Q: What surface of the target does the binder cover?

A: The target is a bacterial DNA starvation/stationary phase protection protein. The 71-residue minibinder covers a mostly helical surface, with an acid-rich stretch on one side and methionines and aromatic rings on the other. All structures and outcomes here are predictions from a structural model, plausible but never measured.

Q: Here is the target: MKANIGIGEKQRDSLGTILNALLADEFVIYVKTRRFHWNVVGPDFGELHKFFESQYEALDEIVDEVAERARALDAISAGSLQEFLKLTRLKEQAGKNHDAGGMLAALLADHETVIRSLRKDLETAAKLGDAGTNDFLTGLMEQHEKMAWMLRSYLR

And here is the starting binder: GRRRRARREILAEFLADVRLAREFFADLANSPRGRRPGGRNHPDSPFFRSAAADFLRVLRNRLLRRLAAVS

The predicted pose of the binder on its target:
Amino acid sequence: MKANIGIGEKQRDSLGTILNALLADEFVIYVKTRRFHWNVVGPDFGELHKFFESQYEALDEIVDEVAERARALDAISAGSLQEFLKLTRLKEQAGKNHDAGGMLAALLADHETVIRSLRKDLETAAKLGDAGTNDFLTGLMEQHEKMAWMLRSYLR
Amino acid sequence: GRRRRARREILAEFLADVRLAREFFADLANSPRGRRPGGRNHPDSPFFRSAAADFLRVLRNRLLRRLAAVS
């Protein structure tokens, strides 16, 4: 049964494309933050190990919310690593050894990329007539702005 | 004077930063994972309290550096 929620099928498909690209980016940041949690070393290990965990726990909730927003619009959620790697705008730096500062800087750059995408995409959602997705993306943008500020605070 | 105004601005920014940090950890605690009894993000968990305290210490250290720079 197709959704009858006051937004046309083409508009819902466009919103689904936005949400799936966002989901892919969120999943990449999530995995990278887990990787840094596992691999951080140095004099700030104890603080950063816990900090990265708090960050990926927040991202885990965001991933679920993004996927479920797509489903609420009757759009199929991407759900495989292959799909995420194809859709993401982020780079993983697979296999690179980062020091703690490099880890923080890499995550900050990713959050900032997602913030810029969200700023554009929330306007697109408004133009498509979906105030609900506009509000949803605005809230995520603000959450990522807060997380980016926290990362910058460790970088000084 | 200019020095006193700079110190008031630094303190106001610090208090705003503390509020933002507390909001982040409160949102994490109120998520489905954070509300699970015994979960790491549960507000009563030693891990959650330690992680929040660590970040507030980062903000305090930044405040002290900024105040010293205008003295």
């Amino acid at each position: 049964m197709k959704a009858n929620i006051g937004i046309g099928e083409k508009q819902r498909d466009s919103l689904g494309t936005i949400l799936n690209a966002l989901l892919a980016d969120e999943f990449v940041i999530y995995v990278k933050t887990r990787r840094f949690h596992w691999n951080v070393v140095g004099p700030d290990f104890g603080e950063l190990h816990k900090f990265f965990e708090s960050q990926y726990e927040a991202l885990d909730e965001i991933v679920d919310e993004v996927a479920e927003r797509a489903r609420a619009l009757d759009a199929i959620s991407a759900g495989s690593l292959q799909e995420f790697l194809k859709l993401t705008r982020l780079k993983e730096q697979a296999g690179k050894n980062h020091d703690a500062g490099g880890m923080l800087a890499a995550l900050l750059a990713d959050h900032e990329t997602v913030i810029r995408s969200l700023r554009k995409d929330l306007e697109t959602a408004a133009k498509l007539g979906d105030a609900g997705t506009n509000d949803f993306l605005t809230g995520l943008m603000e959450q990522h702005e807060k997380m980016a500020w926290m990362l910058r605070s460790y970088l000084r | 004077g200019r020095r006193r105004r700079a110190r008031r601005e630094i303190l106001a920014e610090f208090l705003a930063d503390v509020r933002l940090a507390r909001e982040f950890f409160a949102d994490l605690a109120n998520s489905p994972r954070g509300r699970r009894p015994g979960g790491r993000n549960h507000p009563d968990s030693p891990f959650f309290r330690s992680a929040a305290a660590d970040f507030l210490r980062v903000l305090r250290n930044r405040l002290l550096r900024r105040l010293a720079a205008v003295s």

The first mutant swaps the binder's Phe24 to Tyr, Arg33 to Lys and Phe55 to Trp. Is it a stronger or a weaker candidate?

A: Much weaker, it seems, with no reliable placement on the target. In the starting design, Phe24 of the first helix and Phe55 of the second both meet the target's Met150, while Arg33, in the loop between them, forms salt bridges with the target's Asp60 and Glu61. Enlarging both rings may crowd the interface, but no swap can be singled out.

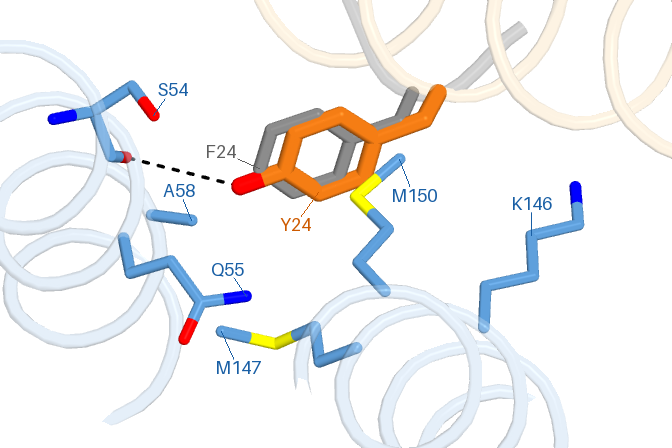
Phe24 to Tyr near the target's Lys146, Met147 and Met150, with the old side chain gray, the new one orange and target residues blue. Only one of the repeated predictions is pictured each time, with dashes for its possible hydrogen bonds; only those that persist from model to model count as bonds in the text.

Q: Is Arg33 to Lys with Val58 to Phe predicted to bind more weakly than the starting design, or more strongly?

A: Probably neither. Lys33 keeps the salt bridge to the target's Asp60 and trades the one to Glu61 for a backbone hydrogen bond. Phe58, in the second helix, rests against the target's Ser153 and Tyr154, as valine does. Charge and hydrophobic character are preserved, which may explain the tie. The starting design stays the best so far.

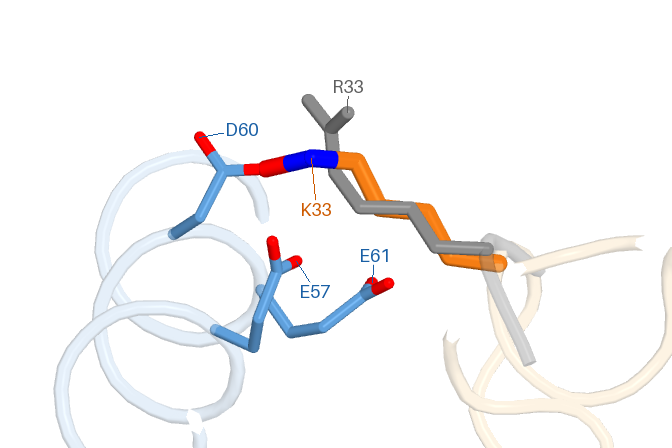
Arg33 to Lys beside the target's Glu57, Asp60 and Glu61.

Q: What happens to binding with Pro32 to Gln and Arg33 to Lys?

A: It likely stays put, so neither swap is kept. Loop position 32 only grazes the target's Glu61 with either side chain. Lys33 loses Glu61 but holds Asp60, so one salt bridge here may be enough.

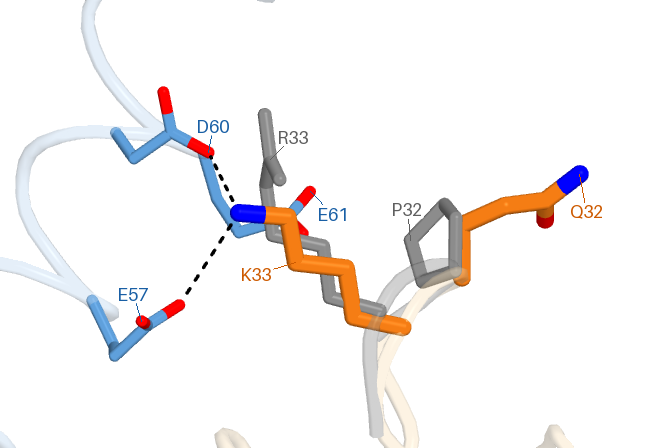
Pro32 to Gln and Arg33 to Lys near the target's Asp60 and Glu61.

Q: True or false: Arg40 to Gln with Phe55 to Met would outperform the best design so far.

A: False, it is predicted to fall far short, with no dependable binding position. Glutamine lacks the charge that pairs loop residue Arg40 with the target's Glu53. Methionine replaces a flat ring lying against the target's Trp149, Met150 and Tyr154 with a flexible chain. Either loss could matter.

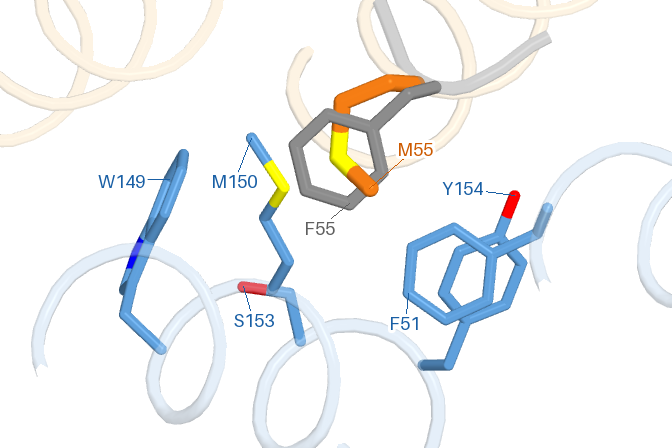
Phe55 to Met among the target's Phe51, Trp149, Met150 and Tyr154.

Q: Claim: Leu28 to Met with Asp54 to Asn makes a better predicted binder. Agree or disagree?

A: Disagree; predicted binding is far worse, and the docking is uncertain. Leu28, in the first helix, touches the target's Ser54, Glu57 and Ala58. The binder's Asp54, in the second, pairs with the target's Lys50 but sits near the like-charged Glu47. Asparagine would remove both attraction and repulsion, so the cause is unclear.

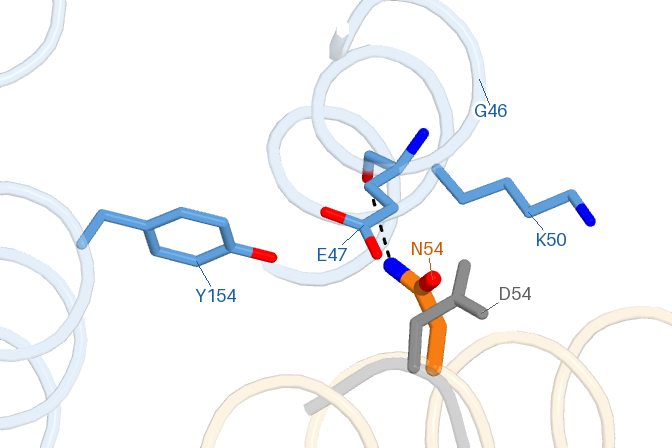
The binder's Asp54 to Asn beside the target's Glu47 and Lys50.

Q: Does Arg33 to Tyr with Phe55 to Ile make a stronger or a weaker candidate?

A: Far weaker, it seems, and no convincing complex emerges. Tyrosine cannot replace the salt bridges to the target's Asp60 and Glu61, and branched isoleucine may fit poorly where the ring meets its Trp149 and Met150.

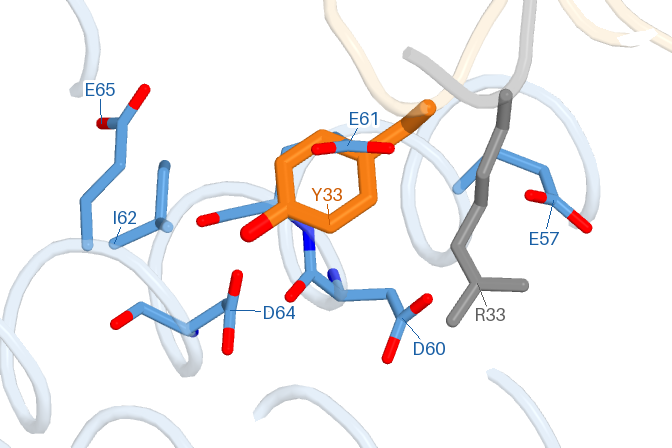
Arg33 to Tyr, overlaid on the earlier design's pose, near the target's Asp60 and Glu61.

Q: Would Glu23 to His alone weaken predicted binding or strengthen it?

A: Weaken it, most likely, and the binder's position becomes doubtful. Glu23, in the first helix, forms a salt bridge with the target's Lys146. Histidine is shorter and mostly neutral, so the loss of that pairing is a plausible cause.

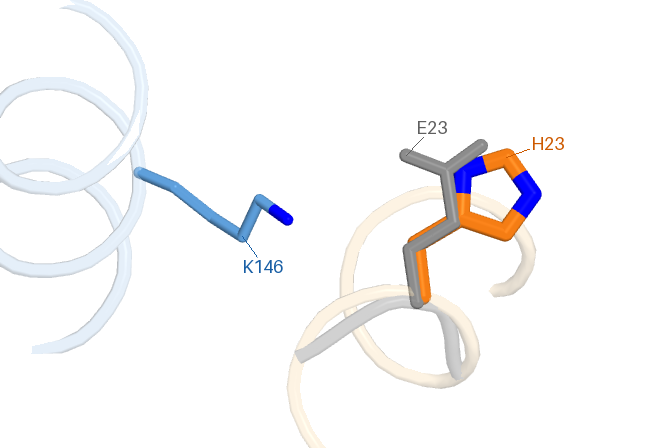
Glu23 to His beside the target's Lys146.

Q: What happens to binding with Phe24 to Tyr and Arg40 to Ile?

A: It likely stays about level, so the starting design remains the best. Tyr24 keeps the target's Lys146, Met147 and Met150, and exchanges Ser54 and Ala58 for a hydrogen bond to Gln55. Ile40 gives up the salt bridge but leans against the target's Glu53 and Glu57. Since Tyr24, Lys33 and an uncharged position 40 all appear in tolerated mutants, suspicion for the earlier losses shifts toward replacing Phe55.

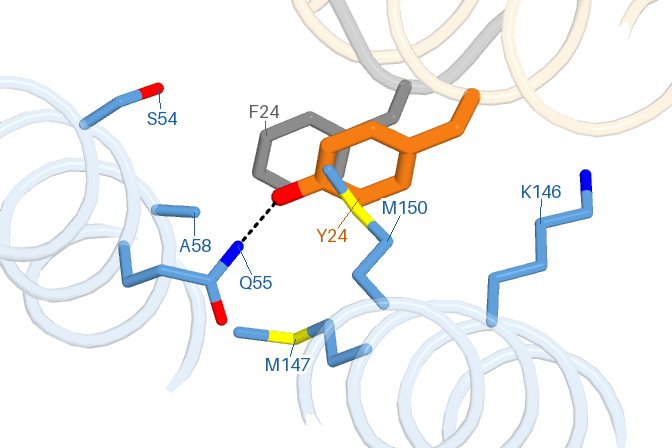
Phe24 to Tyr near the target's Gln55, Lys146, Met147 and Met150.

Q: True or false: Phe25 to Val with Arg65 to Ile would outperform the best design so far.

A: False, it is expected to do far worse, with no trustworthy docking. Phe25, in the first helix, touches the target's Met150, and valine is smaller and less suited to a helix. Ile65, in the second, would remove a like charge near the target's Arg156, but any relief is not enough.

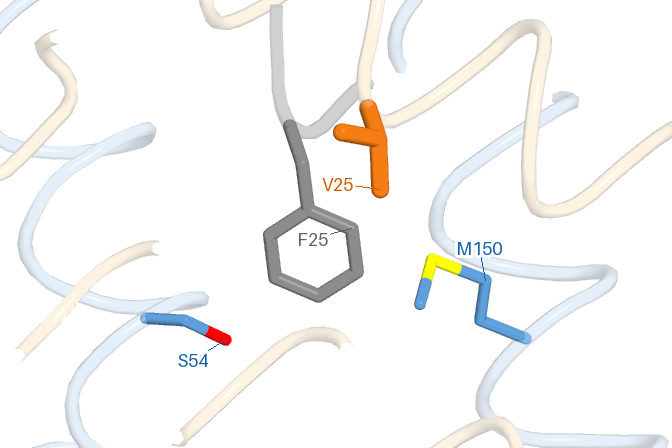
Phe25 to Val near the target's Ser54 and Met150.

Q: Claim: Ala21 to Asp makes a better predicted binder. Agree or disagree?

A: Agree, it is predicted to bind better, and it becomes the best design so far. Ala21, in the first helix, rests against the target's Trp149, whereas aspartate only brushes Trp149 and Met150. The binder's Asp17 gains a hydrogen bond to Trp149 and its Asn41 one to Glu57, while Phe25 leaves Met150. The benefit may come from a small resettling, since the aspartate's own contacts do not explain it.

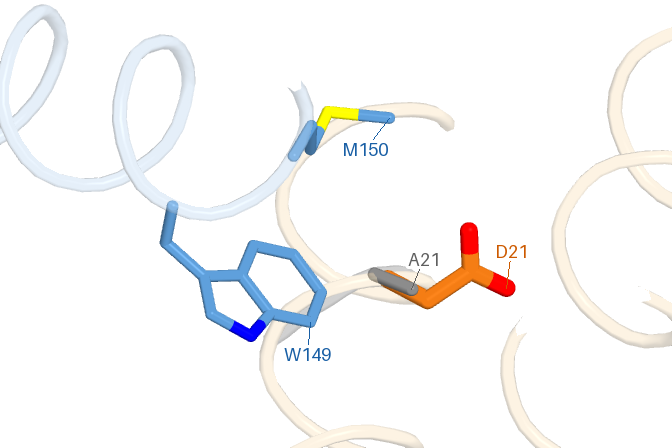
Ala21 to Asp beside the target's Trp149 and Met150.

Q: With Asp21 carried forward, does Ala51 to Ser make a stronger or a weaker candidate?

A: Much weaker, it seems, with no settled place on the target. Ala51 has only a glancing contact with the target's Lys50, too little to account for this. Serine might destabilize the second helix.

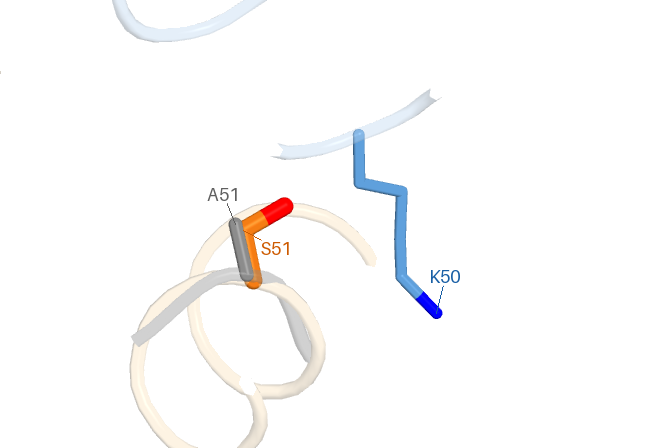
Ala51 to Ser, overlaid on the earlier design's pose, near the target's Lys50.

Q: Is Asp54 to Asn with Val58 to Phe expected to bind more weakly or more strongly?

A: More strongly, most likely, and both swaps are kept. Asn54 loses the salt bridge to the target's Lys50 but still touches it, and replaces the repulsion from Glu47 with a hydrogen bond to that residue's backbone. Phe58 keeps the target's Ser153 and Tyr154 and also reaches Glu47. A neutral amide and a larger ring may suit this corner together, though neither is tested alone. Leu28 to Met now looks the likelier problem in the earlier Asn54 mutant.

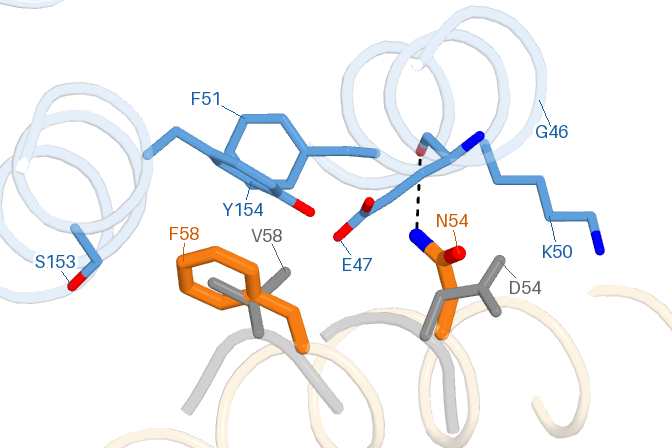
Asp54 to Asn and Val58 to Phe near the target's Glu47, Lys50, Ser153 and Tyr154.

Q: What happens to binding with Leu20 to Ile, Asp27 to Glu and Phe55 to Met?

A: It likely drops sharply, and no clear binding mode remains. In the first helix, Leu20 lies against the target's Lys146 and Trp149, and Asp27 pairs with Lys146; both swaps preserve their chemistry. Phe55, now touching the target's Phe51, Trp149, Met150 and Tyr154, loses its ring. Every mutant replacing it fares badly, though always alongside other swaps.

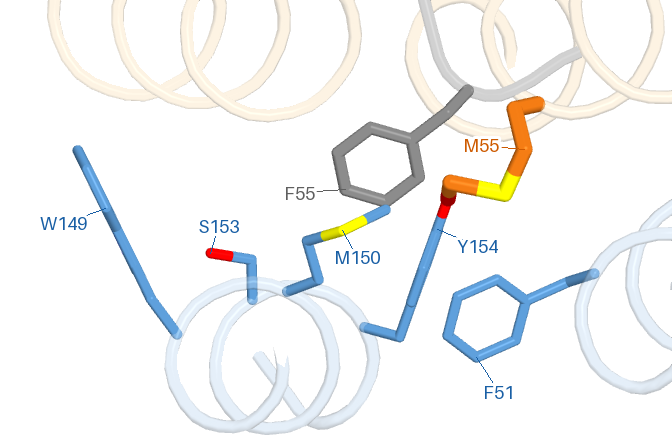
Phe55 to Met among the target's Phe51, Trp149, Met150 and Tyr154.

Q: True or false: Phe25 to Trp, Asn30 to Arg and Arg33 to Lys would together outperform the best design so far.

A: True, according to the prediction, and all three are carried forward. Trp25 touches the target's Ser54, as Phe25 does by this stage. Position 30, in the first helix, has no lasting target contact either way. Lys33 keeps the salt bridge to Asp60 and the backbone hydrogen bond to Glu61, but loses the Glu61 salt bridge. These contacts leave the gain unexplained, although added positive charge could suit the acidic stretch.

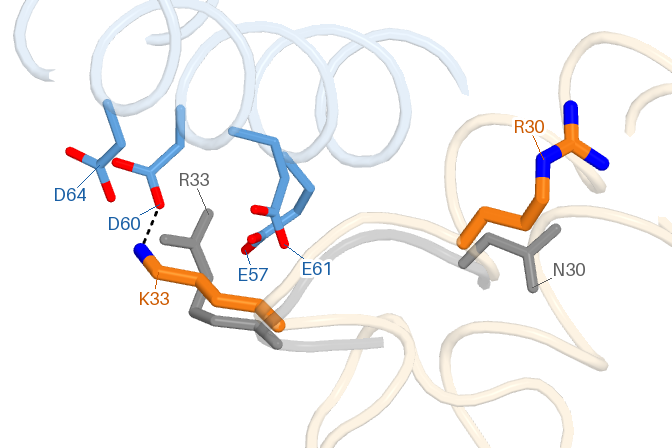
Asn30 to Arg and Arg33 to Lys near the target's Glu57, Asp60 and Glu61.

Q: Claim: Phe24 to Tyr with Asn41 to Phe makes a better predicted binder. Agree or disagree?

A: Agree, modelled binding improves, making this the best design so far. Tyr24 keeps the target's Met147 and Met150 and trades Ala58 for Lys146. In the loop, Phe41 gives up asparagine's hydrogen bond to the target's Glu61 and lies across Glu57 and Ala58, while Lys33 gains a salt bridge to Glu57. The ring may cover that helix better, but the swaps share the credit.

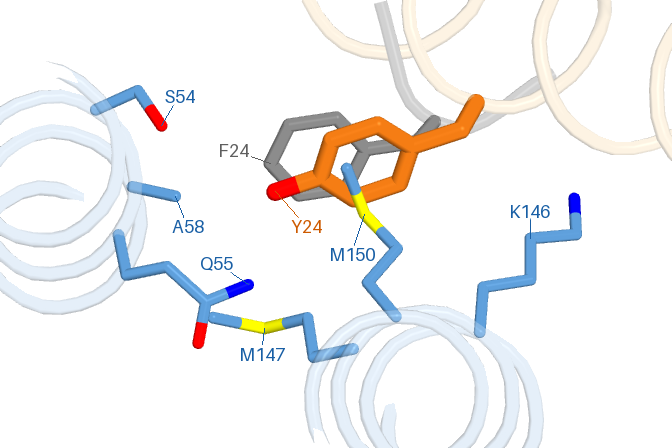
Phe24 to Tyr near the target's Ala58, Lys146, Met147 and Met150.

Q: Does Phe58 to Glu make a stronger or a weaker candidate?

A: Far weaker, it seems, and the binder cannot be placed with confidence. Phenylalanine, like valine before it, offers a nonpolar surface to the target's Ser153 and Tyr154. Glutamate probably spoils that fit and brings a negative charge near the target's Glu47.

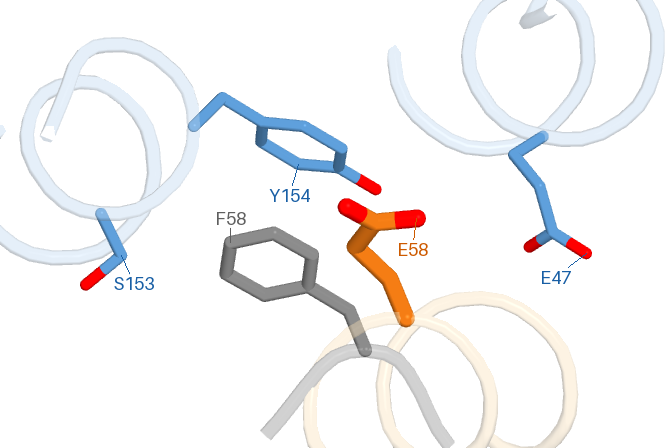
Phe58 to Glu near the target's Glu47, Ser153 and Tyr154.

Q: Is the mutant with Ala51 to Val, Leu59 to Trp and Arg62 to Lys predicted to bind more weakly or more strongly?

A: More weakly, most likely, so none of these second-helix swaps is kept. Val51 makes fuller contact with the target's Lys50, and position 59 moves from Trp149 to Tyr154. Lys62 hydrogen-bonds to the backbone of the target's Tyr154 and Arg156 instead of Ser153. The whole binder shifts, perhaps to accommodate the added bulk: its Asp17 leaves Trp149 for Ser153 and Arg156, and its Glu23 loses Lys146.

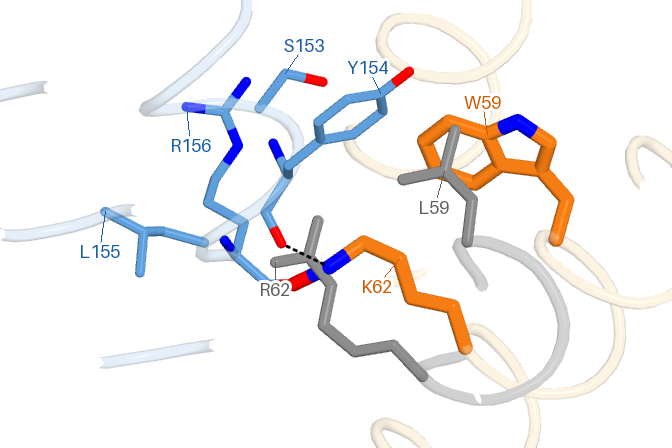
Leu59 to Trp and Arg62 to Lys, with the old binder overlaid on the new pose, near the target's Ser153, Tyr154 and Arg156.

Q: Which design is best overall?

A: The one carrying Asp21, Tyr24, Trp25, Arg30, Lys33, Phe41, Asn54 and Phe58. It is predicted to bind far better than the start, with a confidently modelled interface.

Its sequence is: GRRRRARREILAEFLADVRLDREYWADLARSPKGRRPGGRFHPDSPFFRSAAANFLRFLRNRLLRRLAAVS

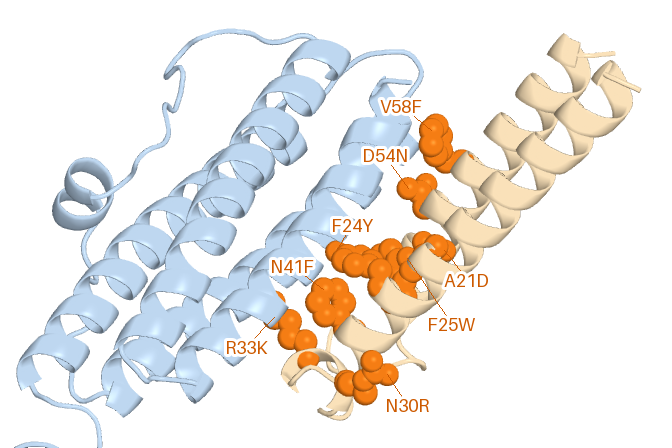
The whole final complex, with the target pale blue, the binder pale orange and side chains that differ from the start as orange spheres.

Q: What does this target want from a binder?

A: The predictions favor a hydrophobic center around the target's Trp149, Met147, Met150 and Tyr154, supplied by the binder's Phe55, an aromatic ring at 24, leucines at 20 and 59, and a nonpolar residue at 58.

Around that center, they favor acids at binder positions 23 and 27 facing the target's Lys146, and a positive side chain at 33 facing Asp60. The best design also has Asp21 beside the target's Trp149, Phe41 over Glu57 and Ala58, and a neutral Asn54 beside Glu47.

They disfavor histidine at binder position 23, serine at 51 and glutamate at 58. With less certainty, because those swaps come in groups, they also argue against replacing Phe55 or Leu28, shrinking position 25, or adding bulk at 51 and 59.